# Reading an antibody interface with an archaeal sulfur carrier

A tyrosine sits in a loop of the target, offering an aromatic ring to lean against and a backbone open to hydrogen bonding. The target is the molybdopterin synthase sulfur carrier subunit from Archaea, and the binder is an antibody Fv. All structures and binding outcomes here come from computation, not from measurement.

Target sequence: MMVIKVKIFSTLAEKVGIREMDIEYKPKMTVRDIAKILASKYPKILELLDTEEILTAVNHRYTSPDTEVKDGDEVAFMPPVSGG

Starting design: VH: EVQLQESGPSLVKPSQTLSLTCSVTGDSGSSGLRSWIRKFPGNKLEYMGYILSSGGTYYHPSLKSRISITRDTSKNQYYLQLNSVTTEDTATYYCARFLFRYWGQGTSVTVSS VL: DIVLTQSPATLSVTPGDSVSLSCRASQSISDILHWYQQKSHESPRLLIKYGDDLNSGIPSRFSGSGSGTDFTLSINSVETEDFGMYFCQQYTLQGVTFGGGTKLEIK

Folding the sequences together gives this model.
Amino acid sequence: MMVIKVKIFSTLAEKVGIREMDIEYKPKMTVRDIAKILASKYPKILELLDTEEILTAVNHRYTSPDTEVKDGDEVAFMPPVSGG
Amino acid sequence: EVQLQESGPSLVKPSQTLSLTCSVTGDSGSSGLRSWIRKFPGNKLEYMGYILSSGGTYYHPSLKSRISITRDTSKNQYYLQLNSVTTEDTATYYCARFLFRYWGQGTSVTVSS
Amino acid sequence: DIVLTQSPATLSVTPGDSVSLSCRASQSISDILHWYQQKSHESPRLLIKYGDDLNSGIPSRFSGSGSGTDFTLSINSVETEDFGMYFCQQYTLQGVTFGGGTKLEIK
């Protein structure tokens, strides 16, 4: 059984409460669908994603949240750069 | 519908601080990048920086020593301060939000003696 | 710093021509490149997001392609309303930058 590896970075990981998890791959799953799963831990993540306050990547390539993932992909959620 | 409007002085003397306000109407949401961009004579755009809903900021490296972006959520406004201006800061200044989908009309600022 | 280099600086065409505008990034930005149009005396308008995703309300004669470092904005059959400046822009963990622009003007 194949999985999607999810990585969450920086201050976003602190809010979600984890830095890494595996999710079961399902056909036609998007990066946004993964964010919906993470929303159970941090509900604001969906608002931040929809308002451009989160960057997303698949296999180390930045992408739109509407990107369809593939079996075995690594998906990253990152806050934008800030100095503070 | 979201609307943005820049306001502030149209003329600033060298060495002074340029202060601009972006007033937002039609959307009271707390999230979304709040940006400042400027267009120089000669039609070149420069991204100046943003402030996040968290209060975190990002500034273009060339401006980092003299720029400040702040917000007042109770007034649905955010602000630009640019210290120690020179004639090279003469530009049209824009505020913008949401992947730069919403832009203000721009305000022309001249830095001159 | 990620530098975006747009070429040509000026492109002179007749309405009805099909054209391509180039944006090259100094390092890979994957798909995160956005295209804006700015007509005289107007604010910039988002055309294409994420390299090839046409923004809502933008005519289908506009399209985007490319990934990594080399990106193209294509206009199929230029209309008189399309003349103006075109900018590419990236937003990554290295910040936000614009390209230098391409002026599309009537021949």

Numbering runs sequentially along each chain. Binder residues are marked VH or VL, and the others belong to the target.

The tyrosine is Y62, and VL surrounds it while also reaching target L55 and M78. VH meets a helix bearing E47 and T51, the acidic loop residues E52 and E53, and the tail from P80 to G83. Each trial makes a replacement in the best design so far and is compared with that design.

## Trial 1: VL S30D

The binder bearing VL S30D is predicted to engage the target about as tightly as the starting design does. In CDR-L1, the serine rests against target R61 and Y62 and hydrogen-bonds to the Y62 backbone. Aspartate touches both residues but loses that bond, and the backbone bond from VL L93 to Y62 also goes. Meanwhile, VH L33 gains contact with E52 and a backbone bond to E53. Gains and losses may cancel, and the serine stays.

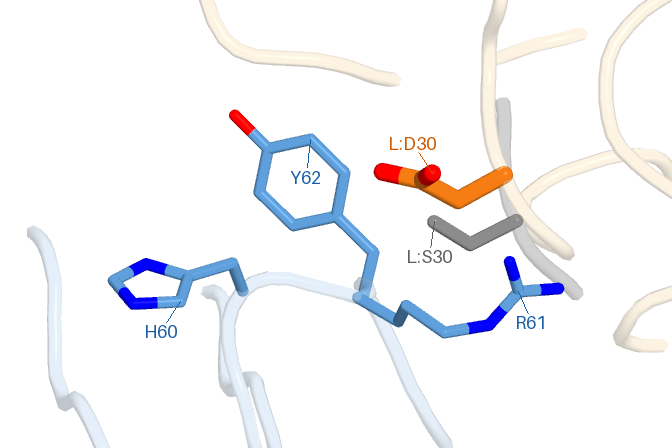
VL S30D beside target H60, R61 and Y62, with the old side chain in gray, the new one in orange and target residues in blue. Each close-up shows one of several predicted models, with close polar atoms joined by dashes; the text goes by what most predictions agree on, which may be fewer bonds.

## Trial 2: VL Q94D

Predicted binding after VL Q94D is stronger. Neither glutamine nor aspartate at this CDR-L3 position makes steady contact with the target, so the contacts do not explain the gain. An effect on the shape of the loop, which holds VL L93 against the target, is one possibility. The replacement is carried forward.

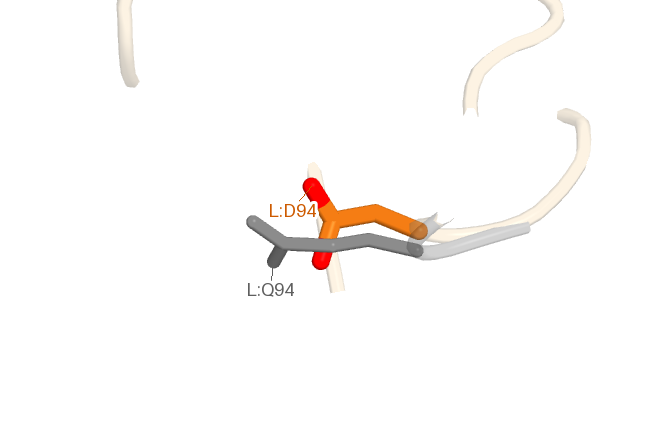
VL Q94D, with no target residue near enough to be drawn.

## Trial 3: VL I32L

With VL I32L, the computed affinity falls. Both side chains lie against target Y62 and T63 from CDR-L1, but with leucine, VL Y50 loses touch with T63 and VL L93 loses its backbone bond to Y62. These isomers branch at different carbons, and isoleucine's shape probably suits its neighbors better. It is retained.

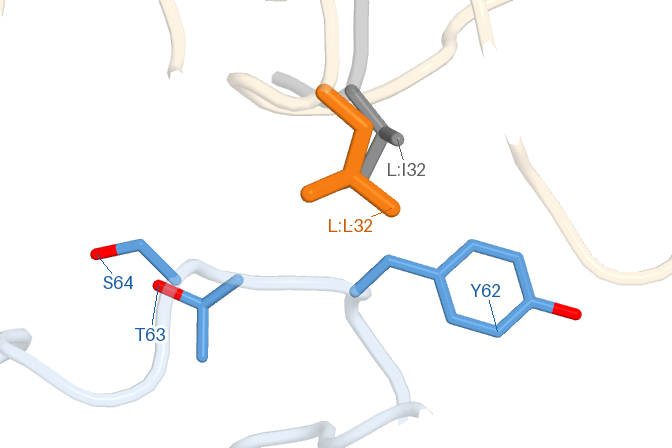
VL I32L beside target Y62, T63 and S64.

## Trial 4: VH S54D

Should VH S54D be made, recognition of the target is expected to improve. This CDR-H2 position has no lasting target contact before or after. The change appears in CDR-H1, where VH S31 gains a hydrogen bond to target T51. That may contribute, although the link is indirect. The best design so far now carries both VH S54D and VL Q94D.

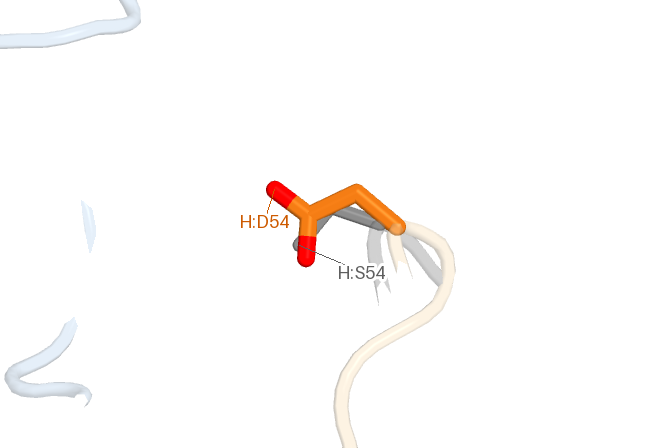
VH S54D, with no target residue close enough to appear.

## Trial 5: VH L99Q

In a word, the prediction for VH L99Q is neutral. Glutamine lies against target E52 from CDR-H3, just as leucine does. Elsewhere, VH L33 gains contact with E53 and VL S67 bonds to R61, while VH Y50 loses contact with P80. A neighbor as polar as glutamate apparently has no need of a hydrophobic partner here. With nothing gained overall, leucine stays.

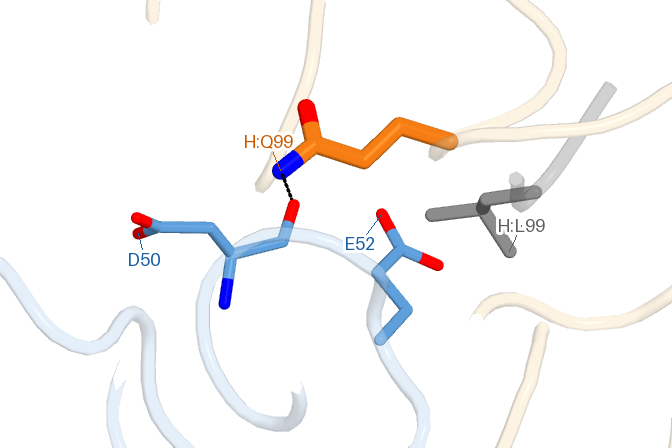
VH L99Q beside target D50 and E52.

## Trial 6: VL D31E

The binder bearing VL D31E is modelled to hold the target about as tightly as the best design so far. The CDR-L1 aspartate only grazes target Y62, and glutamate does the same. Keeping the charge while adding one methylene seems to matter little at the rim of the interface. The replacement is not kept.

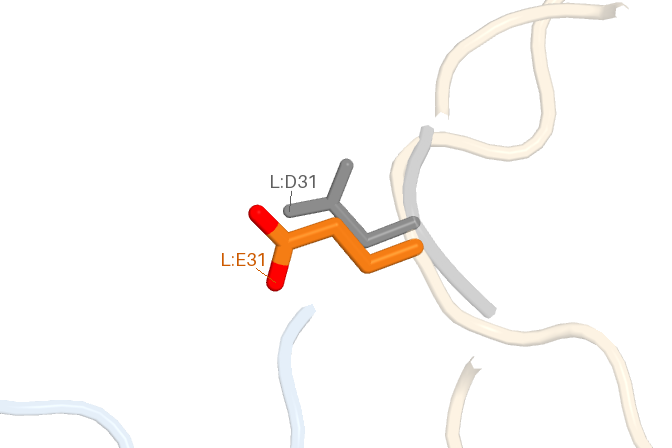
VL D31E, with no target residue within drawing range.

## Trial 7: VL L93M

Binding after VL L93M is predicted to be weaker. This CDR-L3 leucine nestles against target L55, Y62 and M78, and its backbone bonds to Y62. Methionine preserves all of this, and VH L33 even gains contact with E53, so the contacts leave the loss unexplained. Perhaps a branched side chain fills this hydrophobic patch better than a flexible, unbranched one. Leucine remains.

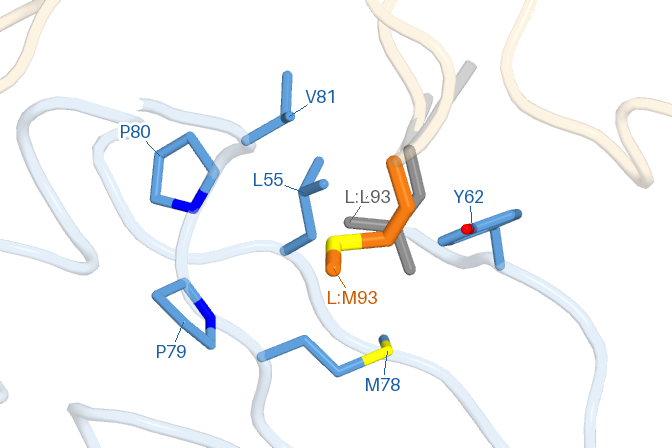
VL L93M among target L55, Y62, M78, P79, P80 and V81.

## Trial 8: VH Y50V

With VH Y50V, predicted affinity falls sharply. The CDR-H2 tyrosine lies against target P80 and hydrogen-bonds to the backbone of V81. The valine variant cannot be placed reliably on the target, so its contacts are unknown. Valine lacks the ring, the reach and the hydroxyl, which plausibly leaves the target's tail poorly held. Tyrosine stays.

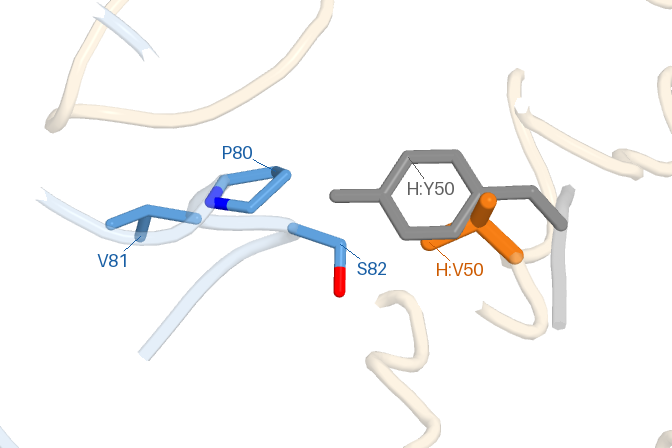
VH Y50V beside target P80, V81 and S82.

## Trial 9: VH L99N

Should VH L99N be made, recognition is expected to remain much the same. Asparagine keeps the leucine's contact with target E52, and VH Y50 again slips away from P80. Leucine, glutamine and asparagine fare alike, suggesting that this position tolerates modest differences in length and polarity. The best design so far is unchanged.

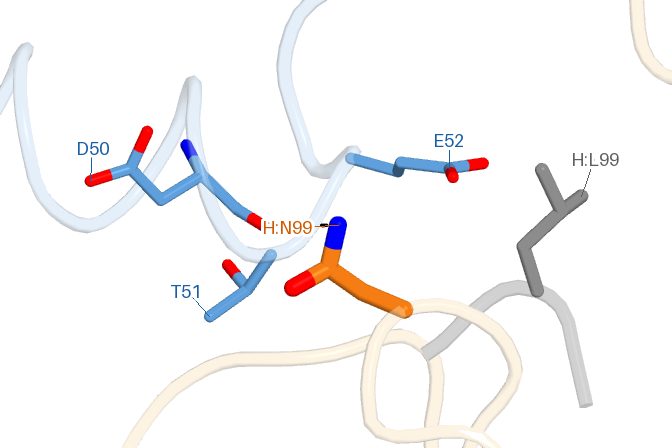
VH L99N beside target D50, T51 and E52, with the old binder superimposed on the new pose.

## Trial 10: VH S31N

The computed verdict on VH S31N is much worse. In CDR-H1, the serine touches target E47 and hydrogen-bonds to both E47 and T51. Asparagine bonds to K44 and E47 and rests against E47, L48 and T51, but loses the T51 bond. A close approach of like charges, VL D53 and target D66, also disappears.

Much of this looks favorable, so the contacts hardly account for so large a loss. The bigger amide may fit awkwardly against the helix. Touching more residues need not mean fitting better, and serine is retained.

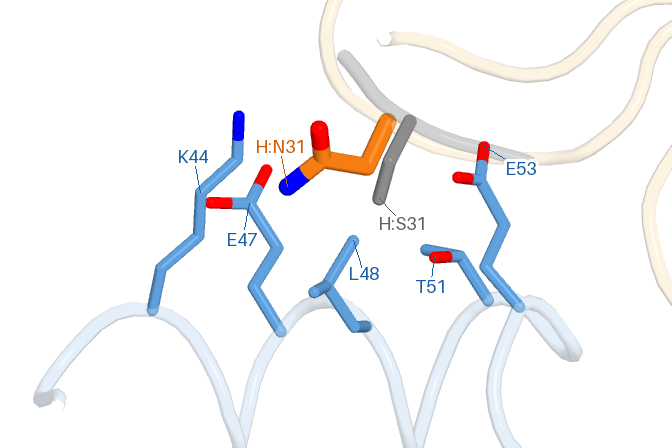
VH S31N near target K44, E47, L48, T51 and E53.

## Trial 11: VL S30L

The binder bearing VL S30L is predicted to engage the target far less tightly than the best design so far. Serine contacts target R61 and Y62 and bonds to the Y62 backbone, whereas the leucine variant yields no trustworthy model of the complex. Aspartate also gave up that bond and was tolerated, so leucine's bulk or hydrophobicity is the likelier problem. Serine stays.

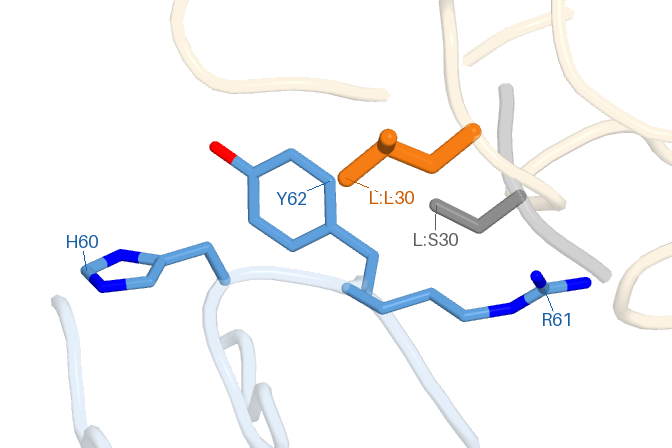
VL S30L beside target H60, R61 and Y62.

## Trial 12: VH S30I

Modelled binding after VH S30I is about the same. Serine and isoleucine both just brush target E47 from CDR-H1. VH S31 and the backbone of VH G32 lose their hydrogen bonds to T51, while VL S67 gains one to R61. This peripheral position seems to have room for bulk, and the T51 bonds appear dispensable in this setting. The replacement is not adopted.

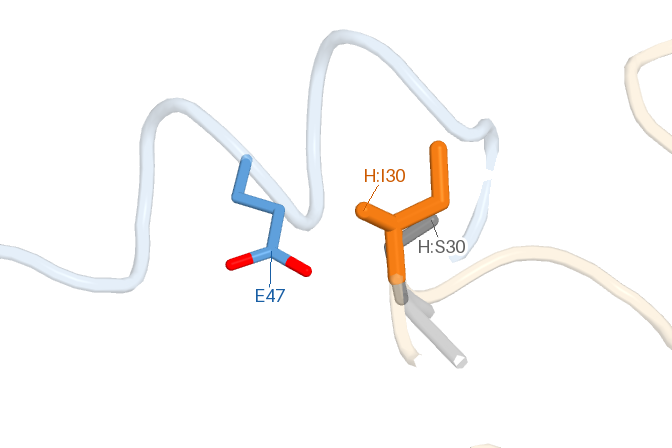
VH S30I beside target E47.

## Trial 13: VH L52F

With VH L52F, expected affinity drops steeply. The CDR-H2 leucine sits against target E53 and P80, bridging the acidic loop and the tail. No dependable binding arrangement emerges for phenylalanine. Its larger, rigid ring may be too much for that space, and leucine is kept.

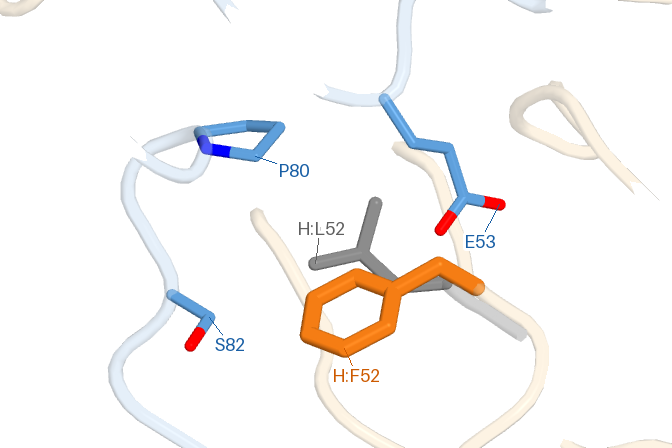
VH L52F near target E53, P80 and S82, with the variant superimposed on the earlier design's pose.

## Trial 14: VH L33A

Should VH L33A be made, recognition is predicted to deteriorate greatly. The CDR-H1 leucine only skims target T51, E52 and E53, and alanine actually makes a backbone bond to E53. However, VH S31 loses its bond to T51, VH Y50 its contact with P80, and VL I32 its contact with T63. Losses across both chains suggest that the leucine supports the binding surface from within. It stays.

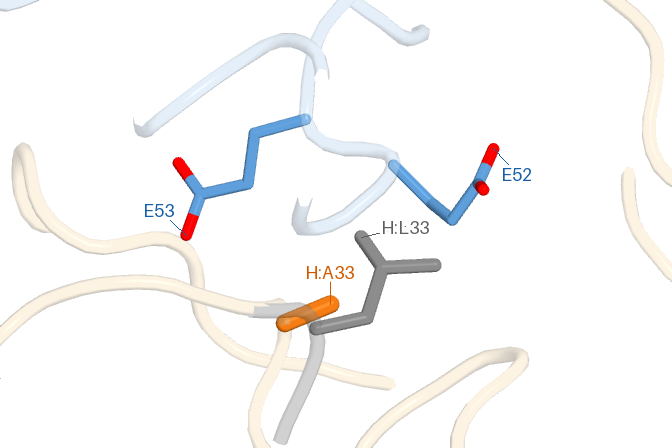
VH L33A beside target E52 and E53.

## Trial 15: VL G95D

The prediction for VL G95D is far worse. The CDR-L3 glycine makes only glancing contact with target V81, and the aspartate variant has no reliable placement. The loop may need a backbone conformation that favors glycine, or there may be no room for a charged side chain beside V81. Glycine is retained.

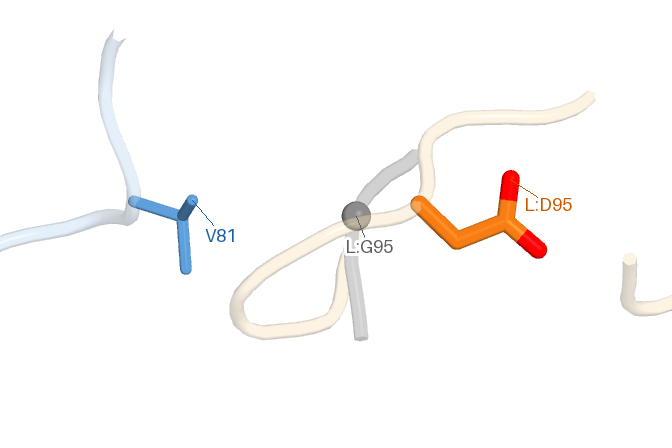
VL G95D beside target V81.

## The resulting design

The best design overall combines VH S54D and VL Q94D. It is predicted to bind far better than the start, with moderate confidence in the modelled interface.

Final design: VH: EVQLQESGPSLVKPSQTLSLTCSVTGDSGSSGLRSWIRKFPGNKLEYMGYILSDGGTYYHPSLKSRISITRDTSKNQYYLQLNSVTTEDTATYYCARFLFRYWGQGTSVTVSS VL: DIVLTQSPATLSVTPGDSVSLSCRASQSISDILHWYQQKSHESPRLLIKYGDDLNSGIPSRFSGSGSGTDFTLSINSVETEDFGMYFCQQYTLDGVTFGGGTKLEIK

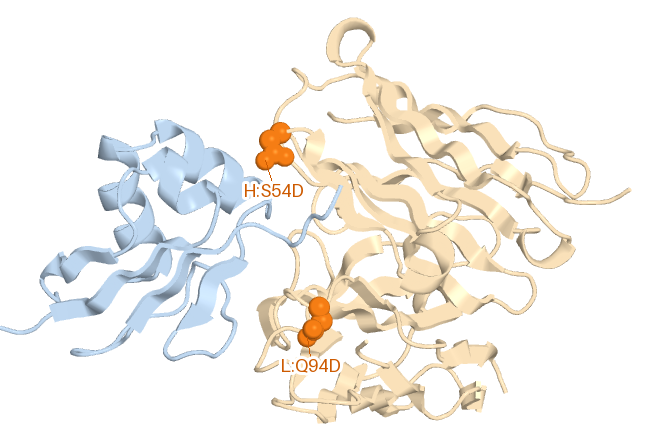
The whole final complex, with the target in pale blue, the binder in pale orange and the side chains that differ from the start as orange spheres.

## What this target wants

Around target Y62, the predictions favor leucine at VL 93 against L55 and M78, isoleucine at VL 32, and a small polar residue at VL 30. At the target's tail, they favor tyrosine at VH 50, leucine at VH 52 and glycine at VL 95. Near the helix and acidic loop, they favor serine at VH 31, backed by leucine at VH 33. VH S53, VH Y58 and VL Y91 also contact the target, but their preferences are untested.

Aspartate is favored at VH 54 and VL 94, although neither makes steady target contact, so this is no general case for adding negative charge. VH 30, VH 99 and VL 31 tolerate the replacements tried.

The predictions argue against enlarging VH S31, VH L52 or VL G95, putting a bulky hydrophobe at VL 30, or shrinking VH L33 or VH Y50. Around Y62, even conservative exchanges of hydrophobic side chains are disfavored.